Editing an antibody against a Nif11 domain-containing protein

The target is a Nif11 domain-containing protein from Pseudomonadota, possibly just one domain of it. The site is largely helical, mixes charged and hydrophobic side chains, and extends onto the C-terminal tail.

Target sequence: MSVESAKAYINRMRTDEAFRHTVNEGSEDEAASWALLKEHGYEFSMTEFRQAQDEIYAENGITPL

The starting binder is an antibody Fv: VH: EVQLVQSGAEVKKPGESLKISCKGSGYTFTNTWIGWVRQMPGKGLEWMGIIGPGDSDTRYSPSFQGQVTISADKSITTAYLQWSSLKASDTAMYYCARDRLLGPAFIAPLWGQGTLVTVSS VL: DIVMTQTPLSSPVTLGQPASISCRSSQSVVIFERYQELSWLQQRPGQPPRLLIYEASNRVSGVPDRFSGSGAGTDFTLKISRVEAEDVGVYYCMQTRRGPATFGGGTKVEIK

All structures and binding outcomes here are computed predictions rather than measurements. Numbering is sequential along each chain. Binder residues are marked VH or VL, and unmarked residues belong to the target. Each round edits the incumbent, the best design so far.

Problem: In round 1, could VH G52Y/VL G99S give the binder a tighter hold on the target?

Solution: Yes, a tighter hold is predicted, and both edits enter the incumbent. In CDR-H2, VH Tyr52 rests against Arg50, which glycine hardly reaches, and VH Asp57 gains a salt bridge to that arginine, though VH Arg59 brings a like charge near. In CDR-L3, VL Ser99 trades a backbone hydrogen bond with Thr63 for packing against Leu65. An aromatic ring suits arginine's flat end, but either edit could supply the gain.

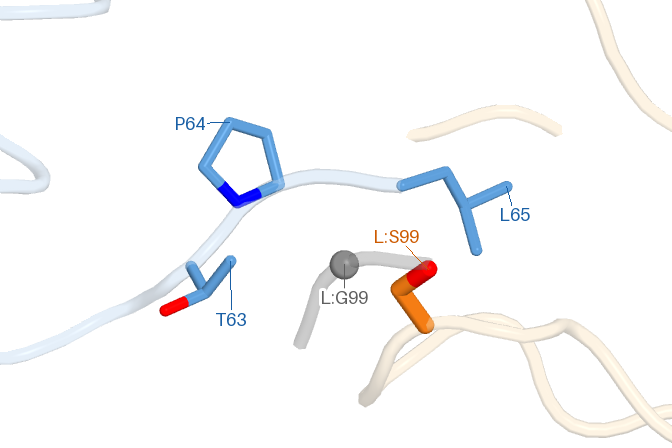
VL G99S beside Thr63, Pro64 and Leu65, with the old residue gray, the new one orange and the target blue. Dashes in these pictures mark polar contacts in a single prediction; a bond that most other predictions lack is treated as absent in the text.

Problem: In round 2, is the VH T28H/Y52N variant predicted to bind more strongly?

Solution: No, it is predicted to bind more weakly and is dropped. VH His28 in CDR-H1 keeps threonine's hydrogen bonds to Glu30 and adds packing, while VH Asn52 still meets Arg50. Losing the broad tyrosine ring is a plausible cost, though neither edit is isolated.

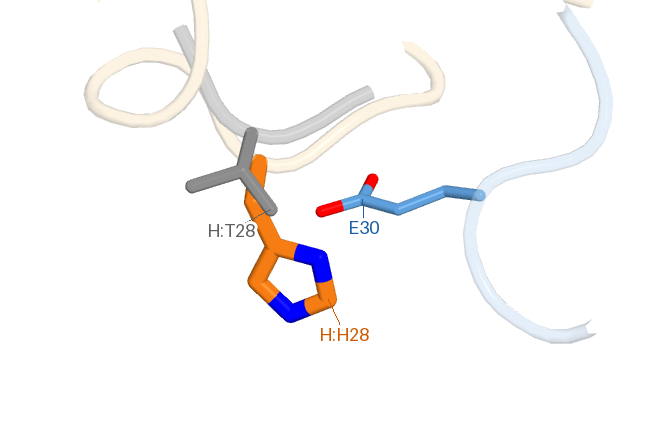
VH T28H beside Glu30.

Problem: In round 3, is VH G103S/VL Y35I a gain-of-affinity pair?

Solution: No, predicted affinity is about unchanged, so the incumbent stays. VH Ser103 in CDR-H3, like glycine, only grazes the target. VL Ile35 in CDR-L1 still packs against Arg14 and Arg20, but loses tyrosine's contact with Glu17 and its hydrogen bonds to the Met13 and Arg14 backbone. Those bonds may be dispensable, or offset by new packing of VH Arg100 against Asn24.

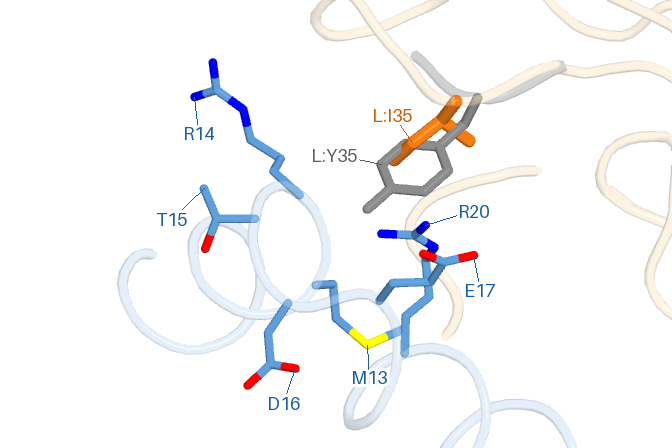
VL Y35I beside Met13, Arg14, Glu17 and Arg20.

Problem: In round 4, does VH R98I/L101V bind less or more avidly than the incumbent?

Solution: Far less avidly, by prediction, and the pair is discarded. In the incumbent's CDR-H3, VH Arg98 forms a salt bridge with Glu28, and VH Leu101 lies against Ser27, Glu28 and Glu30. The variant cannot be placed reliably, so its contacts are unknown. Removing a positive charge and shortening a side chain may undermine the fit to this acidic patch.

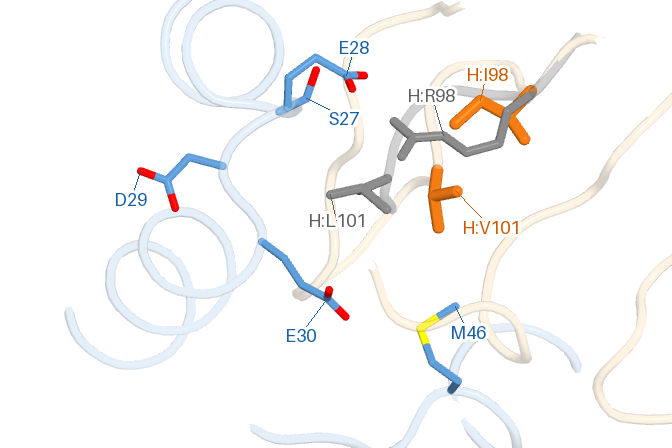
VH R98I/L101V laid onto the incumbent's pose, near Ser27, Glu28 and Glu30.

Problem: In round 5, would VH R59M/VL R97L bind less well than the incumbent?

Solution: Yes, it is expected to bind less well, and neither edit is kept. VH Met59 removes a positive charge near Arg50 and touches Pro64, which looks helpful. However, VL Leu97 loses arginine's packing against Ile62, VL Ile31 shifts from Ile62 to Asn60, and VL Phe32 leaves Ile56 and Tyr57. The lost hydrophobic contact may outweigh the relieved repulsion.

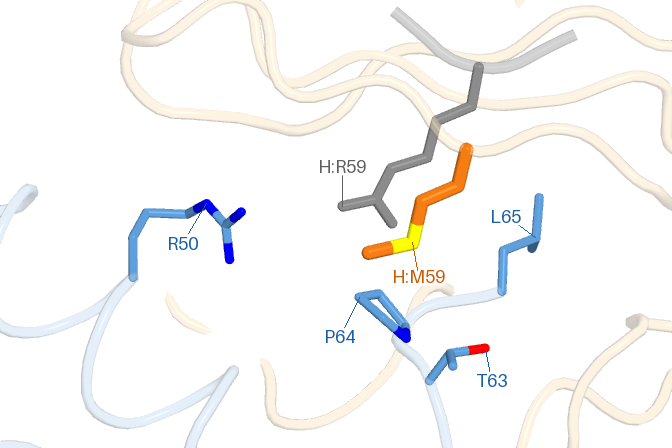
VH R59M beside Arg50, Thr63, Pro64 and Leu65.

Problem: In round 6, does VH P104L represent an improvement in binding?

Solution: Yes, a predicted improvement, and it joins the incumbent. VH Leu104 in CDR-H3 keeps proline's backbone hydrogen bond to Tyr57, adds one to Gln53, and reaches Ile10 and Phe49. Its longer nonpolar side chain and freer backbone probably fit this hydrophobic surface better.

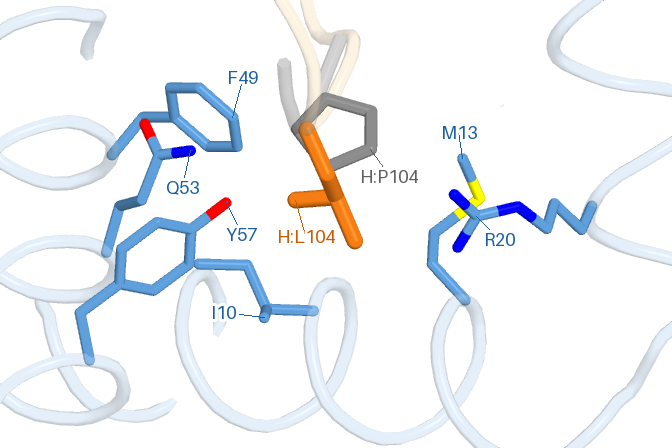
VH P104L beside Ile10, Met13, Phe49, Gln53 and Tyr57.

Problem: In round 7, could VH T32Y tighten the binder's hold?

Solution: Yes, the modelled hold is tighter, and the edit is carried forward. Threonine at this CDR-H1 position makes no consistent contact, whereas VH Tyr32 packs against Glu30 and hydrogen-bonds to it. Carrying a hydroxyl farther out apparently pays, even though VL Ile31 loses contact with Tyr57.

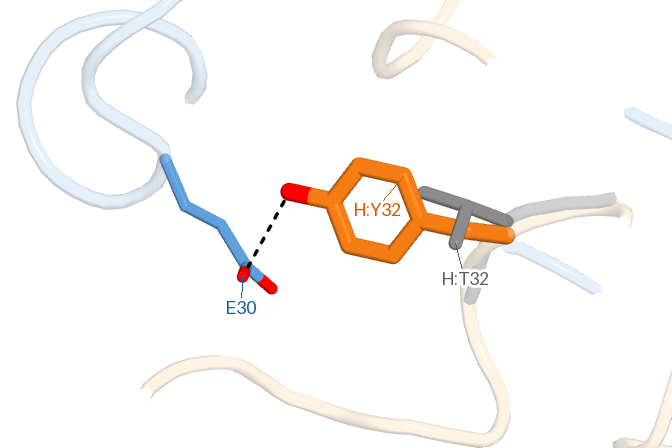
VH T32Y beside Glu30.

Problem: In round 8, is the VL Y35I/R98H variant predicted to bind more strongly?

Solution: Yes, stronger binding is predicted, and it becomes the incumbent. VL Ile35 keeps only Arg20, giving up tyrosine's contacts with Met13 and Arg14. VL His98, like the arginine before it, merely brushes Leu65. VH Leu104 swaps Ile10 for Arg14 and loses its Gln53 bond, while VH Arg100 no longer sits close to Arg20. Less repulsion may help, but the contacts do not clearly explain the gain or assign it to either edit.

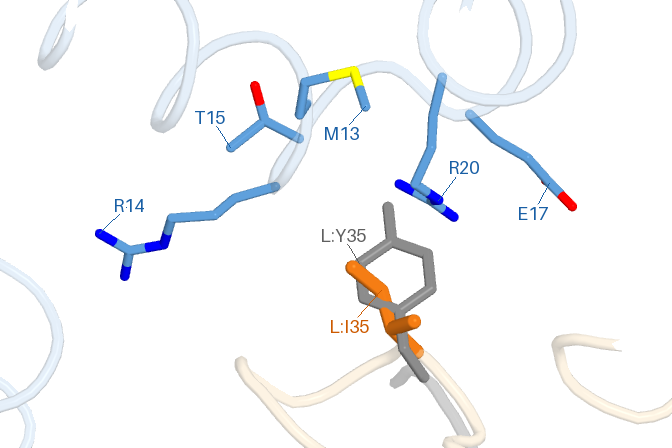
VL Y35I beside Met13, Arg14 and Arg20.

Problem: In round 9, does VH F106V/VL F32Y bring a gain in affinity?

Solution: No, computed affinity is much the same, and the incumbent stands. VH Val106 still meets Leu65, although VH Trp47 and VH Ile50 lose it. VL Tyr32 retains phenylalanine's contacts with Arg14, Ile56 and Ile62, but not Tyr57 or Asn60. The contact losses leave the even result unexplained.

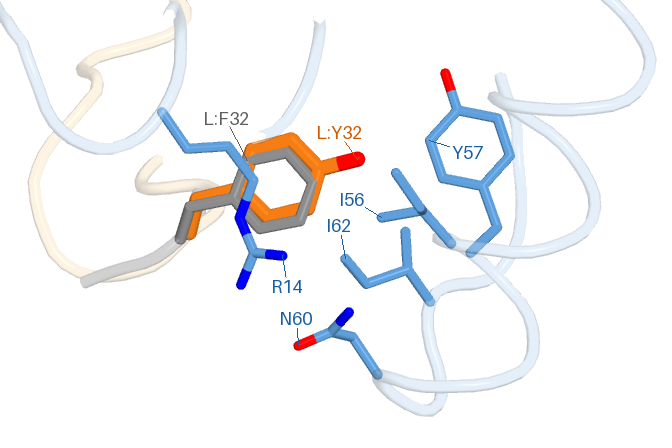
VL F32Y beside Arg14, Ile56, Tyr57, Asn60 and Ile62.

Problem: In round 10, does VH T28H/VL S99Y bind less or more avidly than the incumbent?

Solution: About equally avidly in the prediction, so neither edit is kept. VH His28 exchanges the backbone hydrogen bond to Glu30 for packing, keeping the other bond. VL Tyr99 adds Thr63 to serine's Leu65 contact, while VH Trp47 loses Leu65 and VH Leu104 loses Arg14. Gains and losses may cancel.

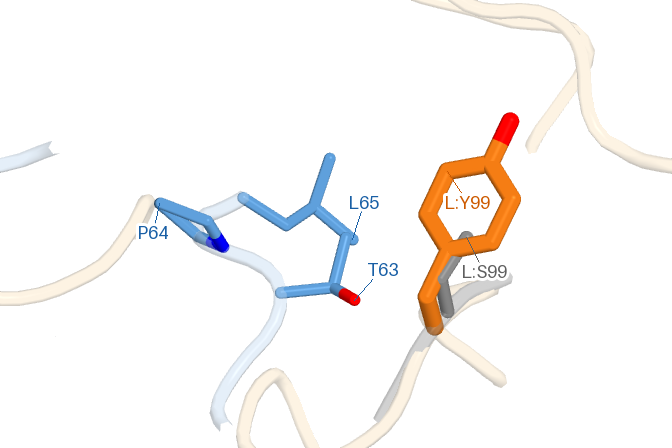
VL S99Y beside Thr63, Pro64 and Leu65.

Problem: In round 11, would VL I35W bind less well than the incumbent?

Solution: No, it is expected to bind about as well, and isoleucine stays. VL Trp35 keeps Arg20, adds packing against Arg14 and Glu17, and hydrogen-bonds to the Arg14 backbone. However, VH Arg100 again approaches Arg20 and VH Leu104 changes partners, possibly offsetting what the large ring adds.

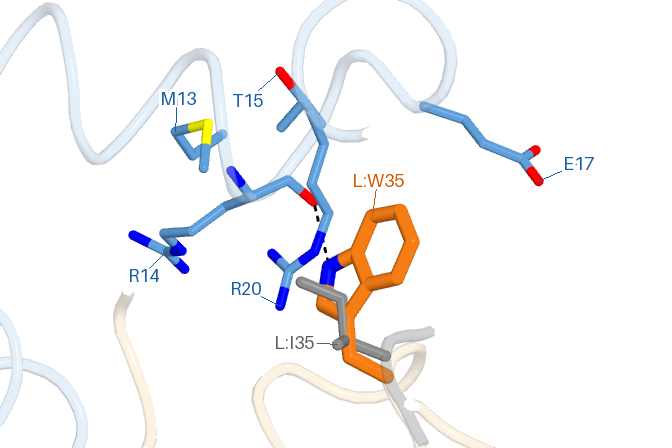
VL I35W beside Arg14, Glu17 and Arg20.

Problem: In round 12, does VL T96V/R97L represent an improvement in binding?

Solution: No, a predicted regression, and it is set aside. In CDR-L3, VL Val96 meets Leu65 as threonine does, and VL Leu97 packs against Ile62, which arginine only skims. VH Arg98 gains a salt bridge to Glu28, but VL Phe32 loses Ile62, VH Trp47 loses Leu65 and VH Leu104 loses Arg14. Both variants containing VL R97L fare worse, which casts suspicion on it without isolating it.

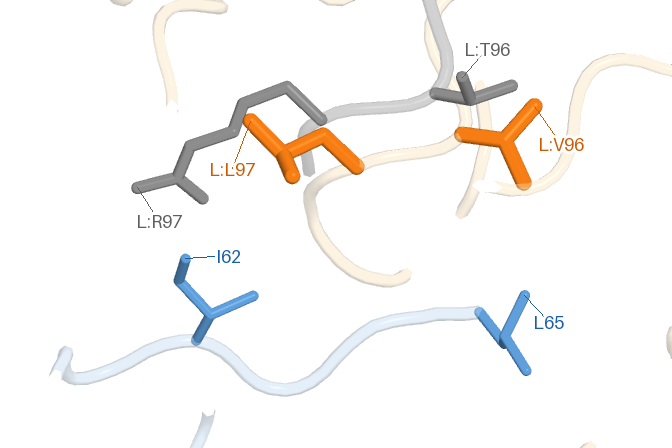
VL T96V/R97L beside Ile62 and Leu65.

Problem: In round 13, could VL I31V/T96Y give the binder a tighter hold?

Solution: No, the modelled hold is looser, so the incumbent remains. VL Val31 preserves the Ile62 contact, but VL Tyr96 loses threonine's contact with Leu65, and VL Ser99 lets go of it too. VL contacts with Ile56 and Asn24 also lapse, while VH Arg59 gains a salt bridge to Asp54. Tyrosine may be too bulky beside the tail, though the valine could contribute.

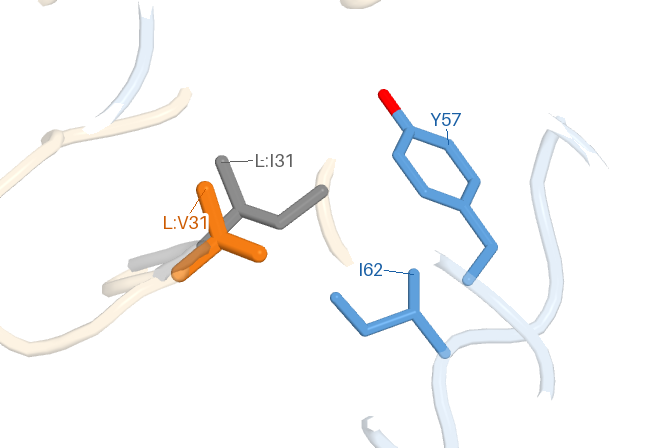
VL I31V beside Tyr57 and Ile62.

Problem: In round 14, is VH R100H/VL F32Y predicted to bind more strongly?

Solution: No, predicted binding is comparable, and the pair is not adopted. VH His100 keeps arginine's hydrogen bond to Asn24 and moves its packing to Ser27, suggesting that a smaller polar group can serve. VL Tyr32 again sheds Tyr57 and Asn60, with the same losses around Leu65 as in round 9.

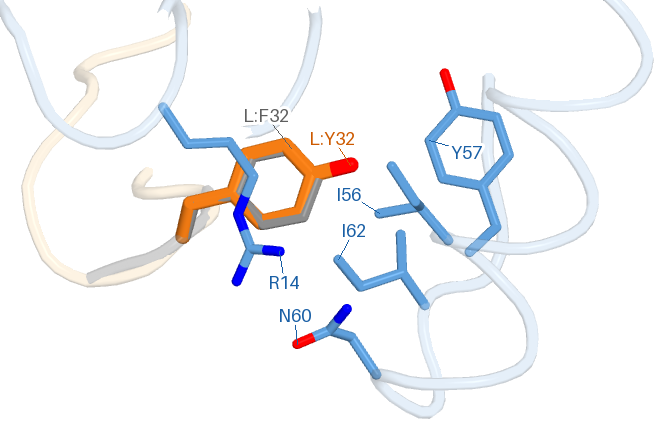
VL F32Y beside Arg14, Ile56, Tyr57, Asn60 and Ile62.

Problem: In round 15, is VH T28N a gain-of-affinity edit?

Solution: No, computed affinity is essentially unchanged, and threonine stays. VH Asn28 loses the hydrogen bonds to Glu30, while VL Asn58 gains contact with His21. Those bonds seem dispensable, perhaps because neighboring binder residues also engage Glu30.

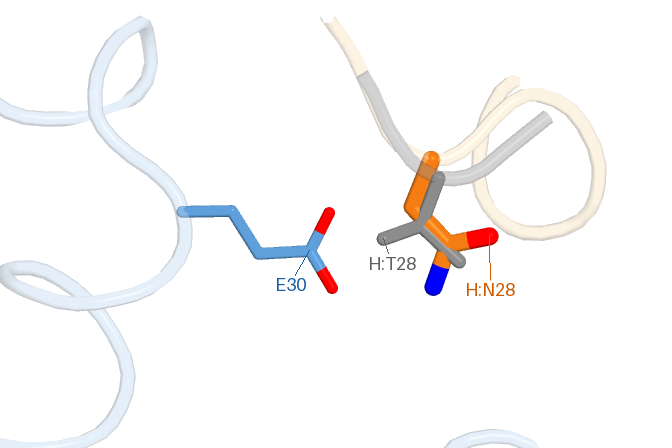
VH T28N beside Glu30.

Problem: In round 16, does VL N58V bind less or more avidly than the incumbent?

Solution: About equally avidly, as modelled, so it is not retained. VL Val58 in CDR-L2 settles against His21, which asparagine scarcely reaches, and VL Glu55 adds packing against Arg20. These small additions apparently count for little.

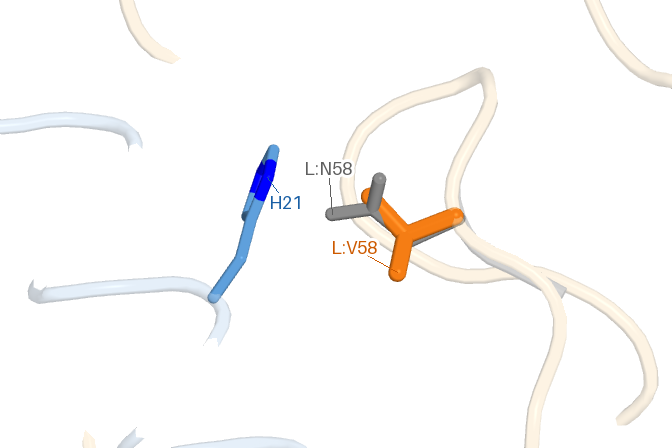
VL N58V beside His21.

The best design overall carries VH T32Y/G52Y/P104L and VL Y35I/R98H/G99S, and is predicted to bind far better than the start, with a confidently modelled interface.

Final sequence: VH: EVQLVQSGAEVKKPGESLKISCKGSGYTFTNYWIGWVRQMPGKGLEWMGIIYPGDSDTRYSPSFQGQVTISADKSITTAYLQWSSLKASDTAMYYCARDRLLGLAFIAPLWGQGTLVTVSS VL: DIVMTQTPLSSPVTLGQPASISCRSSQSVVIFERIQELSWLQQRPGQPPRLLIYEASNRVSGVPDRFSGSGAGTDFTLKISRVEAEDVGVYYCMQTRHSPATFGGGTKVEIK

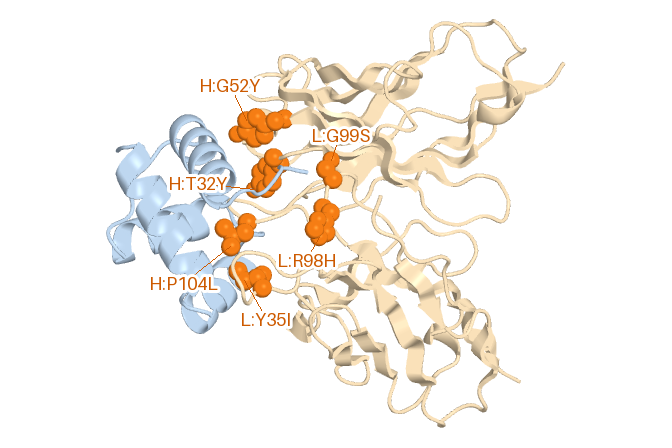
The whole final complex, with the target pale blue, the binder pale orange and side chains that differ from the start as orange spheres.

The predictions favor a hydrophobic CDR-H3 tip, with VH Leu102 against Tyr9, Trp34, Phe44, Met46 and Phe49, and VH Leu104 against Met13 and Arg14. At Glu30 they favor a long hydrogen-bonding side chain, VH Tyr32, alongside VH Asn31. Only VH P104L and VH T32Y show gains as single edits. Arg50 is met by an aromatic ring and acids, VH Tyr52, VH Asp55 and VH Asp57, and Arg20 by VL Glu55. Toward the tail, the favored cover is largely nonpolar: VL Phe32 over Ile56, Tyr57 and Ile62, and VH Trp47, VH Ile50, VH Phe106 and a compact VL Thr96 around Leu65.

On the evidence of paired edits, the predictions argue most strongly against replacing VH Arg98 and VH Leu101 together, and also caution against shrinking VH Tyr52, enlarging VL Thr96 or turning VL Arg97 into leucine. Extra contact at VL positions 35, 58 and 99 does not by itself ensure better predicted binding.